# An antibody Fv against a helical face of a chemotaxis protein

The surface that our binder covered belonged to a methyl-accepting chemotaxis protein from Rhodococcus. It was mostly helical, with a few loop residues, and it mixed nonpolar side chains with amides, hydroxyls and charges.

The target sequence was: MRGGVEGDFGRAAQQIGSAAVSAQLSLQVFADGRNTTAATDTALSDMLEEVDQAVSATADREVDTPDQGTLRAEVLQAANTVTGQIIRGRDIVAGVGEQTELTAVAAELGRTGTELLDLGDRLEAAG

The starting antibody Fv was: VH: QVQLVQSGAEVKKPGASVKVSCKAFGYTFTKYFMHWVRQAPGQGLEWVGWIFPKDGYANYAQKFQGRVTMTRDTSISTAYMELSRLRSDDTAVYYCARSTGLIINMDIWGQGTMVTVSS VL: DIQMTQSPSSVSASVGDRVTIACRASESISSNLNWYQQRPGKAPQLLIYAASSLQSGVPSRFSGSGSGTDFTLTINSLQPEDFATYYCQQDYSLPFTFGGGTKLEIK

Structure prediction before any mutation:
């Protein structure tokens, strides 16, 4: 069933996961010298806005069971992680922190993003 | 003005229960997790748990599981923490704190409620 | 549970000094680390979130750094009002946990 609470959380997980993977790519392109600081900052800020939209949708969704409440908390915790990773990446791009951390932040974004995309696929399929 | 206002100090005997209230002002109560954090005299901060006011979903630190219940009344924008089977080491200031929107941290805190458990 | 270890437990410094407080997580918490300031008799106040981002209204003399397991809070040009206890806290996974605190005393 694609509808209902699980479906809504699946779509939110996919939105957050996609933002994380896109942020990973943006950081990799920047690290390769293939984009400017300003363009990378804009891209990462747009991805934070995408995460914020998914967080709002997830937080606004009423749940009917304890398991659904746990699932909402998991999606919000993952969104919190992705948010922190994107903010850290944006700070490094702006010259705050060590450039050497950028590869690690990009890898973390990719891992978290893939896990969220997989979660979203499972929740969408569970109907 | 965003603020959280807690109920007044409580003195309890061992074995009793206490229920602390936290009334929210100046924001949409149902959109943010409400945390509860305690601090024994002269000690550090300890997370007790949180509640999502929209539907009452709550999660508690394992140490308090089975003794704490977090609830809310959305009609008066008030969160509650009830701690049962009190013992002397539950003596602490209990804070409520609201999460920040995008990220789960504690940006607005209540003034604290002192709970004293003594014979 | 993720354990958060702060050091030092207390520090004495003079107005104008640079003070650094360390926080270590027992496992990686990515950048999910918050810093709080608590003045005597008051509720804690959020200073820094996501390891390095200043909360609105926090003076620029405060800065945070680190990721993974090792984090620092730095106060440049210490002021008398910075006399307080500082706590780190992870919000990576439940239960959210605090460090033991660092009491900053002004000489």
């Amino acid at each position: 069933m694609r509808g209902g609470v699980e479906g809504d959380f699946g779509r939110a997980a996919q939105q957050i996961g996609s933002a994380a993977v896109s942020a990973q790519l943006s950081l990799q392109v920047f690290a390769d010298g293939r984009n400017t600081t300003a363009a990378t900052d804009t891209a990462l800020s747009d991805m934070l806005e995408e995460v914020d939209q998914a967080v709002s949708a997830t937080a606004d969704r009423e749940v009917d069971t304890p398991d659904q409440g746990t699932l909402r908390a998991e999606v919000l915790q993952a969104a919190n992680t992705v948010t922190g990773q994107i903010i850290r990446g944006r700070d490094i791009v702006a010259g705050v922190g060590e450039q050497t951390e950028l590869t690690a932040v990009a890898a973390e974004l990719g891992r978290t993003g893939t896990e969220l995309l997989d979660l979203g696929d499972r929740l969408e399929a569970a109907g | 003005q965003v603020q959280l206002v807690q109920s007044g100090a409580e003195v309890k005997k061992p074995g009793a229960s206490v229920k602390v209230s936290c009334k929210a002002f100046g924001y949409t109560f149902t959109k943010y997790f409400m945390h509860w954090v305690r601090q024994a005299p002269g000690q550090g901060l300890e997370w007790v748990g949180w509640i999502f006011p929209k539907d009452g979903y709550a999660n508690y630190a394992q140490k308090f599981q089975g003794r704490v219940t977090m609830t809310r009344d959305t009609s008066i924008s008030t969160a509650y923490m009830e701690l049962s089977r009190l013992r002397s080491d539950d003596t602490a200031v209990y804070y409520c704190a609201r999460s920040t929107g995008l990220i789960i941290n504690m940006d607005i805190w209540g003034q604290g409620t002192m709970v004293t458990v003594s014979s | 549970d993720i354990q958060m270890t702060q050091s030092p437990s207390s520090v004495s410094a003079s107005v104008g000094d640079r003070v650094t407080i360390a926080c270590r997580a027992s496992e990686s918490i990515s950048s999910n680390l918050n810093w709080y300031q608590q003045r005597p008799g008051k509720a804690p106040q959020l200073l820094i979130y996501a390891a390095s981002s200043l909360q609105s209204g926090v003076p620029s003399r405060f800065s945070g750094s680190g990721s993974g397991t090792d984090f620092t809070l730095t106060i440049n040009s210490l002021q008398p009002e910075d006399f307080a206890t500082y706590y780190c806290q992870q919000d990576y996974s439940l239960p959210f946990t605090f460090g033991g605190g660092t009491k900053l005393e002004i000489k």

All the structures and binding effects here came from a prediction model, and none was measured in a laboratory. Residues were numbered sequentially along each chain, without an antibody numbering scheme, and binder residues were labelled heavy or light. Each variant was built on the current lead, the best design up to that point, and compared with it.

## Heavy CDR2 and light CDR3

Against the target, the variant combining heavy F52Q, heavy D55N and light L94Y was predicted to perform far worse than the starting design. Heavy Phe52 had rested against target Ala59 and Arg72, heavy Asp55 had touched target Val63 and formed a salt bridge with Arg72, and light Leu94 had met target Gln77. The variant could not be placed reliably on the target, and no single replacement could be blamed.

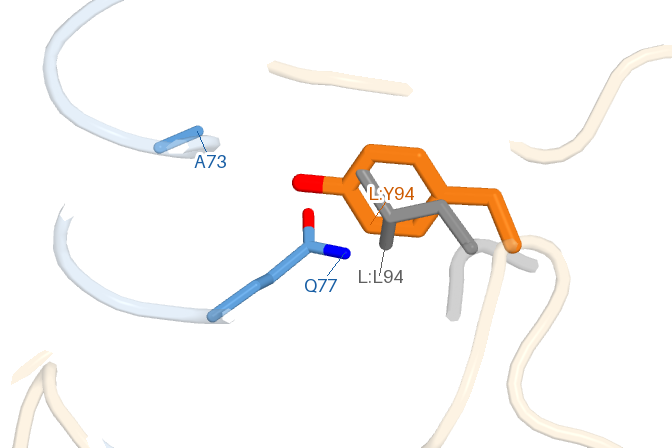
Light L94Y, laid onto the earlier design's pose near target Ala73 and Gln77, with the old side chain gray, the new one orange and target residues blue. These views use one predicted model apiece and draw its polar contacts as dashes; the discussion ignores those that don't recur across predictions.

## Heavy CDR3

For heavy I104Y, predicted binding was far lower. Heavy Ile104 had lain against target Leu76, Gln77 and Asn80, with a backbone hydrogen bond to Asn80. Tyrosine gave no dependable arrangement of the complex, so either its bulk or its hydroxyl might have been the trouble.

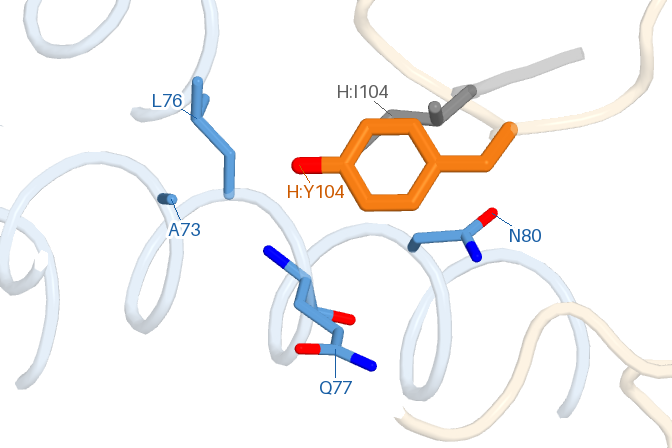
Heavy I104Y beside target Ala73, Leu76, Gln77 and Asn80.

The computed outcome of heavy I104F was a large gain in binding, and this variant became the current lead. Phenylalanine kept the contacts of isoleucine. Elsewhere, heavy Lys54 formed a salt bridge with target Glu62, and light Ser53 a hydrogen bond with target Asp91. The ring probably filled the site better, which made the hydroxyl the likelier problem with tyrosine.

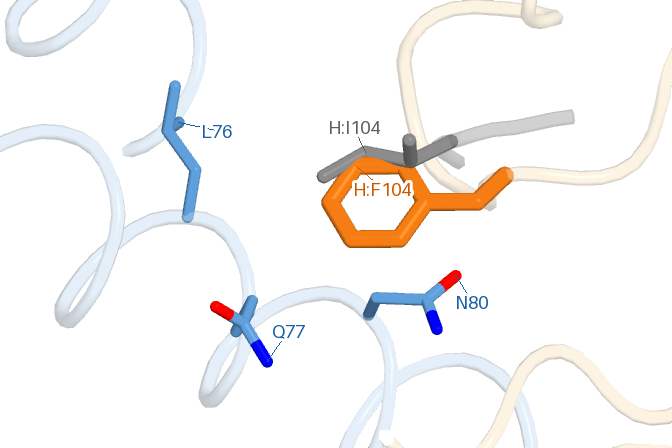
Heavy I104F beside target Leu76, Gln77 and Asn80.

## Around target Gln77 and Asp60

Light F96Y was modeled next, and it appeared to impair binding. Light Phe96 had made no lasting target contact, whereas tyrosine touched target Gln77 and hydrogen-bonded to it. Other contacts formed too, but the heavy chain lost its salt bridge from Lys54 to target Glu62 and its contact from Asp55 to target Val63. Those losses may have outweighed the gains.

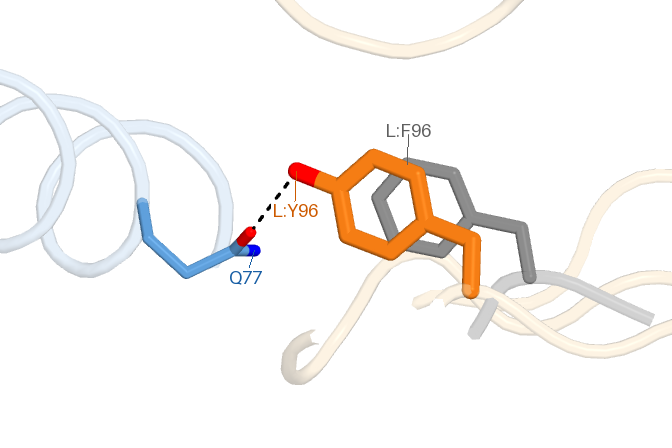
Light F96Y beside target Gln77.

The heavy K31D variant was predicted to perform far worse than the current lead. Heavy Lys31 had formed a salt bridge with target Asp60, and the replacement put a negative charge beside that same carboxylate. The bridge to target Glu62 also disappeared. Repulsion from this acidic patch was the likely cause.

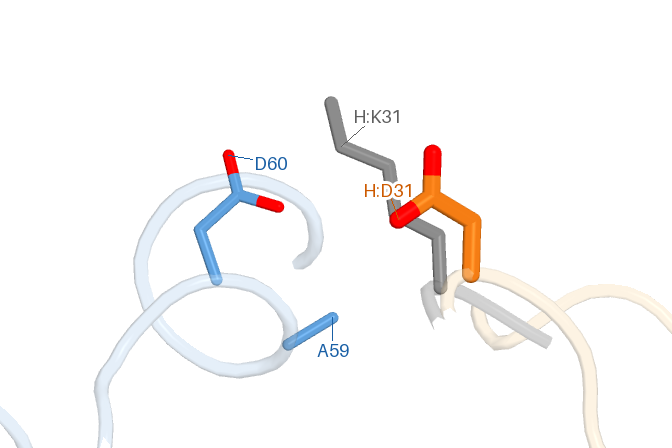
Heavy K31D beside target Ala59 and Asp60.

## Heavy CDR3 and CDR2

For heavy F104N, computed binding was much lower. The ring that had covered target Leu76, Gln77 and Asn80 gave way to a small amide, and no trustworthy complex emerged. Asparagine presumably offered too little nonpolar surface.

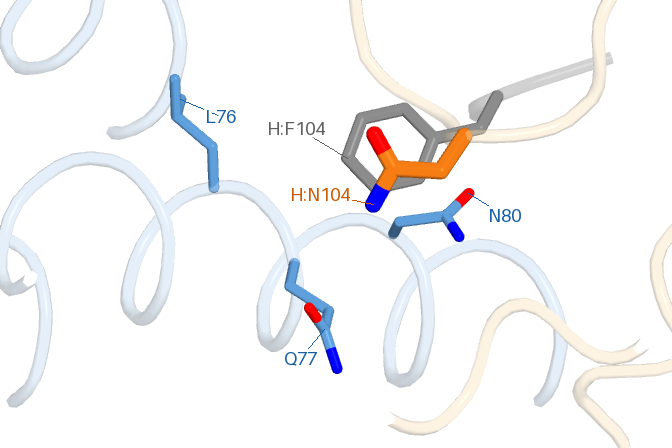
Heavy F104N beside target Leu76, Gln77 and Asn80.

The outcome of heavy F52V, K54S and I103N together was a large predicted loss of binding. Heavy Val52 still reached target Arg72, but no longer Ala59 or Leu76. Heavy Ser54 gave up the contact with target Asp60 and the bridge to Glu62, while heavy Asn103 left target Thr83 and only grazed Asn80. Each replacement shed contacts, so their shares of the loss could not be separated.

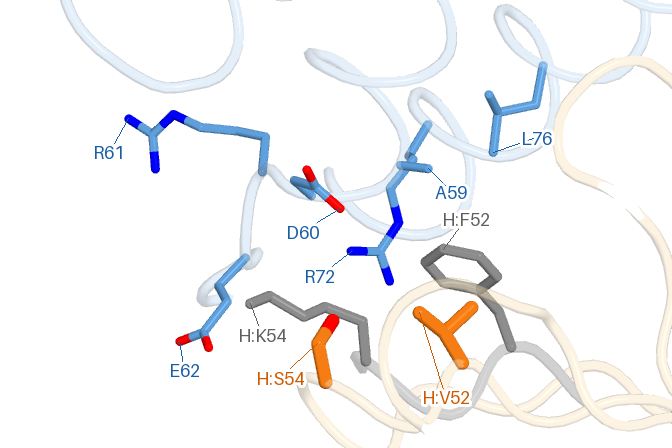
Heavy K54S and F52V among target Ala59, Asp60, Arg61, Glu62, Arg72 and Leu76.

When heavy F104H was modeled, it appeared to impair binding severely. Where phenylalanine had settled against target Leu76, Gln77 and Asn80, histidine left the binder's placement uncertain. Its ring is aromatic but smaller and polar, which suggested that aromatic character alone was not enough.

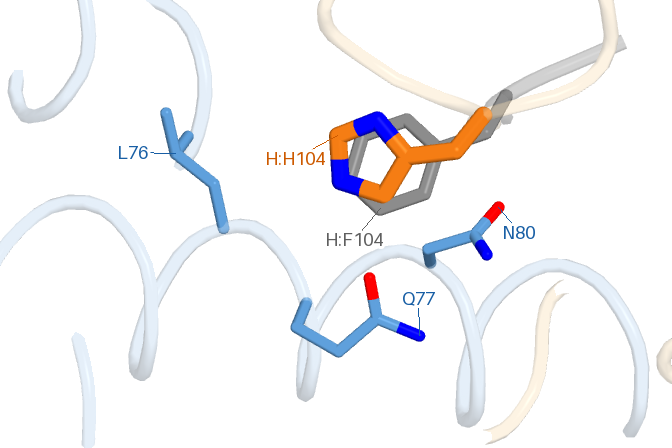
Heavy F104H beside target Leu76, Gln77 and Asn80.

## Light CDR1

The light S30D variant performed far worse than the current lead in the prediction. Serine had hydrogen-bonded to target Glu108. Aspartate gained a hydrogen bond to target Gln85 and a salt bridge to target Arg111, but it also pressed its charge against Glu108. That repulsion, along with lost contacts such as the bridge to target Glu62, plausibly cost more than the new bonds returned.

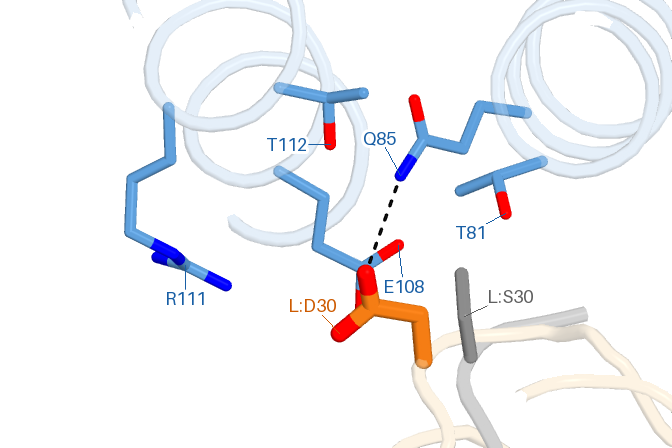
Light S30D among target Thr81, Gln85, Glu108, Arg111 and Thr112.

## The CDR3 loops and their neighbors

For heavy G101P with light L94P and light F96Y, predicted binding was higher, and all three were carried into the current lead. Heavy Gly101 had only brushed target Val55, whereas proline lay against target Ala59 and Leu76. Light Pro94 made less contact with target Gln77 than leucine had, and light Tyr96 again hydrogen-bonded to it. Because light F96Y alone had been unfavorable, one or both prolines probably helped, perhaps by adding nonpolar contact or stiffening a loop, but neither was tested alone.

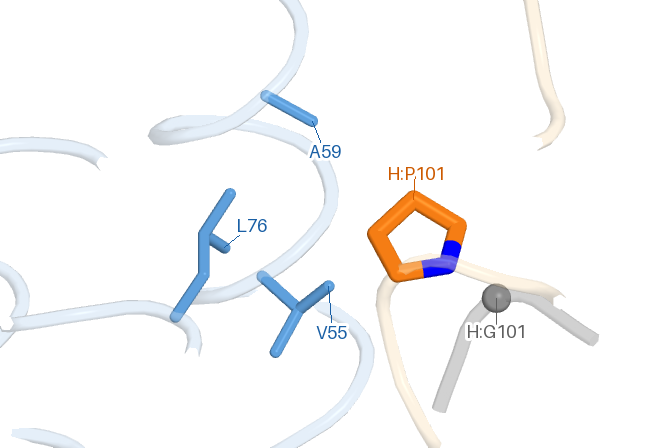
Heavy G101P beside target Val55, Ala59 and Leu76.

The modeled outcome of heavy F33M, heavy L102N and light S93H was a loss of binding. Heavy Met33 did not maintain the contact that phenylalanine had made with target Leu76. Heavy Leu102 had spanned target Val51, Asp52, Val55 and Thr83, with a backbone hydrogen bond to Thr83, and asparagine kept only Val55. Light position 93 scarcely reached target Gln77 either way. Lost heavy-chain packing seemed the likeliest cause, though no replacement was isolated.

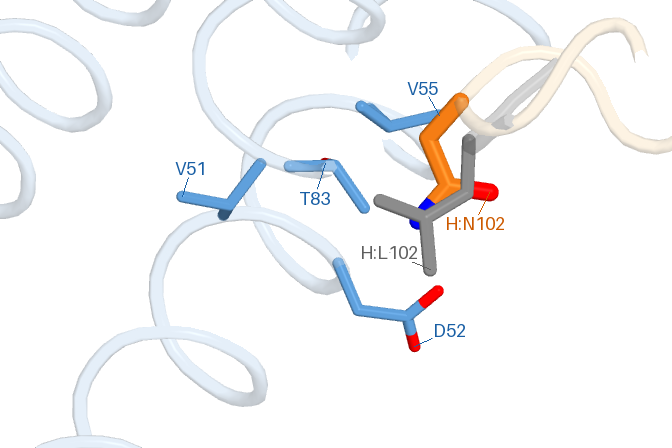
Heavy L102N among target Val51, Asp52, Val55 and Thr83.

Light D91L, once modeled, appeared to weaken binding. Its backbone hydrogen bonds to target Gln77 and Asn80 survived, but leucine could not supply the side-chain hydrogen bond that aspartate had made to Asn80. That amide apparently preferred a polar partner here.

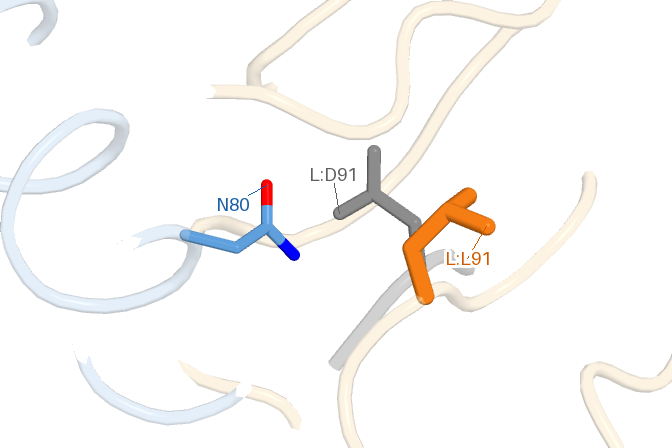
Light D91L beside target Asn80.

## The target helix from Gly69 onward

Against the target, the heavy Y57Q variant was predicted to do far worse than the current lead. Tyrosine had touched target Gly69 and hydrogen-bonded to both the backbone and side chain of target Thr70. Glutamine kept only the Gly69 contact, perhaps because it lacked the reach and rigidity of the ring.

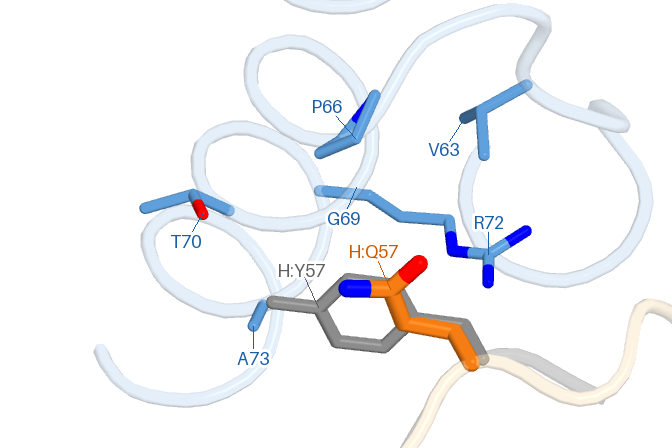
Heavy Y57Q among target Val63, Pro66, Gly69, Thr70, Arg72 and Ala73.

For heavy F104S, expected binding was far lower. Serine lost the ring's contacts with target Leu76 and Gln77 and merely skimmed Asn80, without the backbone hydrogen bond. Nearby, heavy Leu102 lost its hold on target Val51 and Asp52 and its bond to Thr83, suggesting that the phenylalanine also helped position the loop.

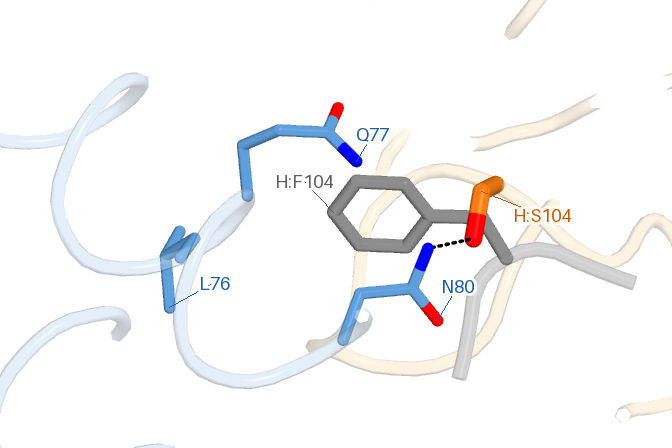
Heavy F104S beside target Leu76, Gln77 and Asn80.

The predicted outcome of light N32D was a loss of binding. Asparagine had hydrogen-bonded to the backbone of target Asn80, whereas aspartate bonded to target Thr81, and heavy Leu102 lost some of its contacts. An amide can donate a hydrogen bond to a backbone carbonyl and a carboxylate cannot, which may have been the difference.

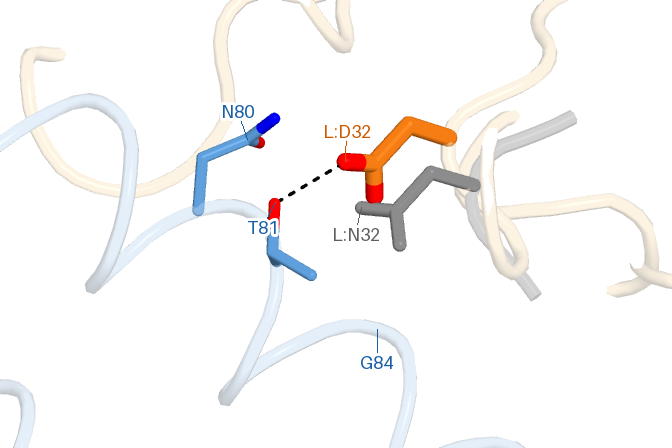
Light N32D beside target Asn80, Thr81 and Gly84.

What was modeled next was light Y96H, and it appeared to enhance binding, making it the current lead. Histidine kept the hydrogen bond to target Gln77 without leaning on that residue. Heavy Lys54 regained its bridge to target Glu62 and heavy Asp55 its contact with target Val63, although heavy Tyr57 lost its hydrogen bonds to target Thr70. The smaller ring may have let the heavy chain sit more favorably than tyrosine had allowed.

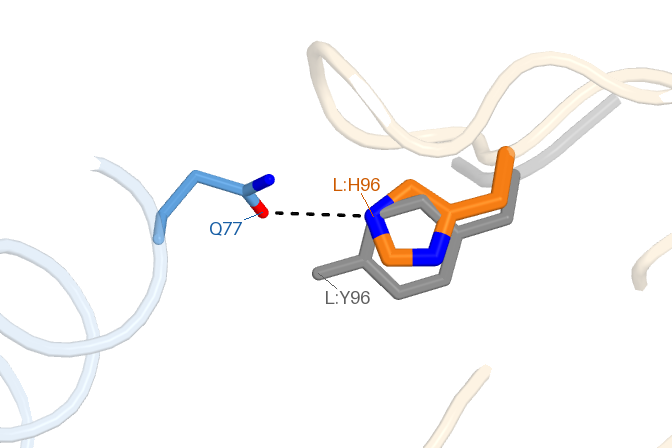
Light Y96H beside target Gln77.

## The whole interface

That variant was the best overall, with predicted binding far better than that of the starting design and a confidently modeled interface. Relative to the start, it carried heavy G101P, heavy I104F, light L94P and light F96H.

Its sequence was: VH: QVQLVQSGAEVKKPGASVKVSCKAFGYTFTKYFMHWVRQAPGQGLEWVGWIFPKDGYANYAQKFQGRVTMTRDTSISTAYMELSRLRSDDTAVYYCARSTPLIFNMDIWGQGTMVTVSS VL: DIQMTQSPSSVSASVGDRVTIACRASESISSNLNWYQQRPGKAPQLLIYAASSLQSGVPSRFSGSGSGTDFTLTINSLQPEDFATYYCQQDYSPPHTFGGGTKLEIK

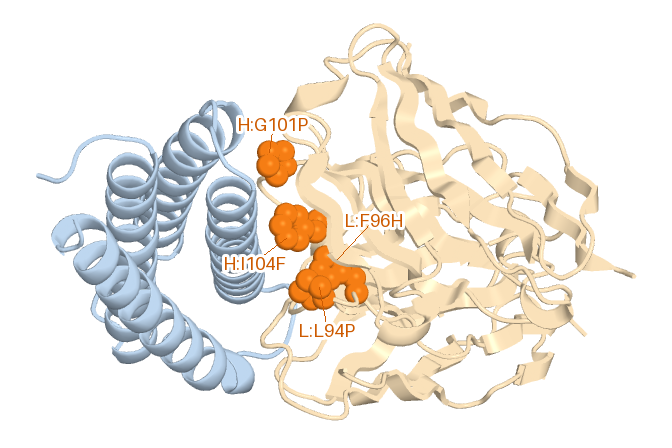
The whole final complex, with the target pale blue, the binder pale orange and the side chains that differ from the start as orange spheres.

So what did this target want from a binder? The predictions favored a nonpolar heavy CDR3, above all phenylalanine at heavy 104 against target Leu76, Gln77 and Asn80. Proline at heavy 101, leucine at heavy 102 and phenylalanines at heavy 33 and 52 extended that packing, although their support came only from combined replacements. Tyrosine was strongly preferred to glutamine at heavy 57.

Around this core, the predictions favored matched polar partners: lysines at heavy 31 and probably heavy 54 for target Asp60 and Glu62, asparagine at light 32 and aspartate at light 91 for target Asn80, and histidine over tyrosine at light 96 for target Gln77. They disfavored polar groups at heavy 104, acidic replacements beside target Asp60 or Glu108, and several replacements that gained a hydrogen bond while disturbing contacts elsewhere.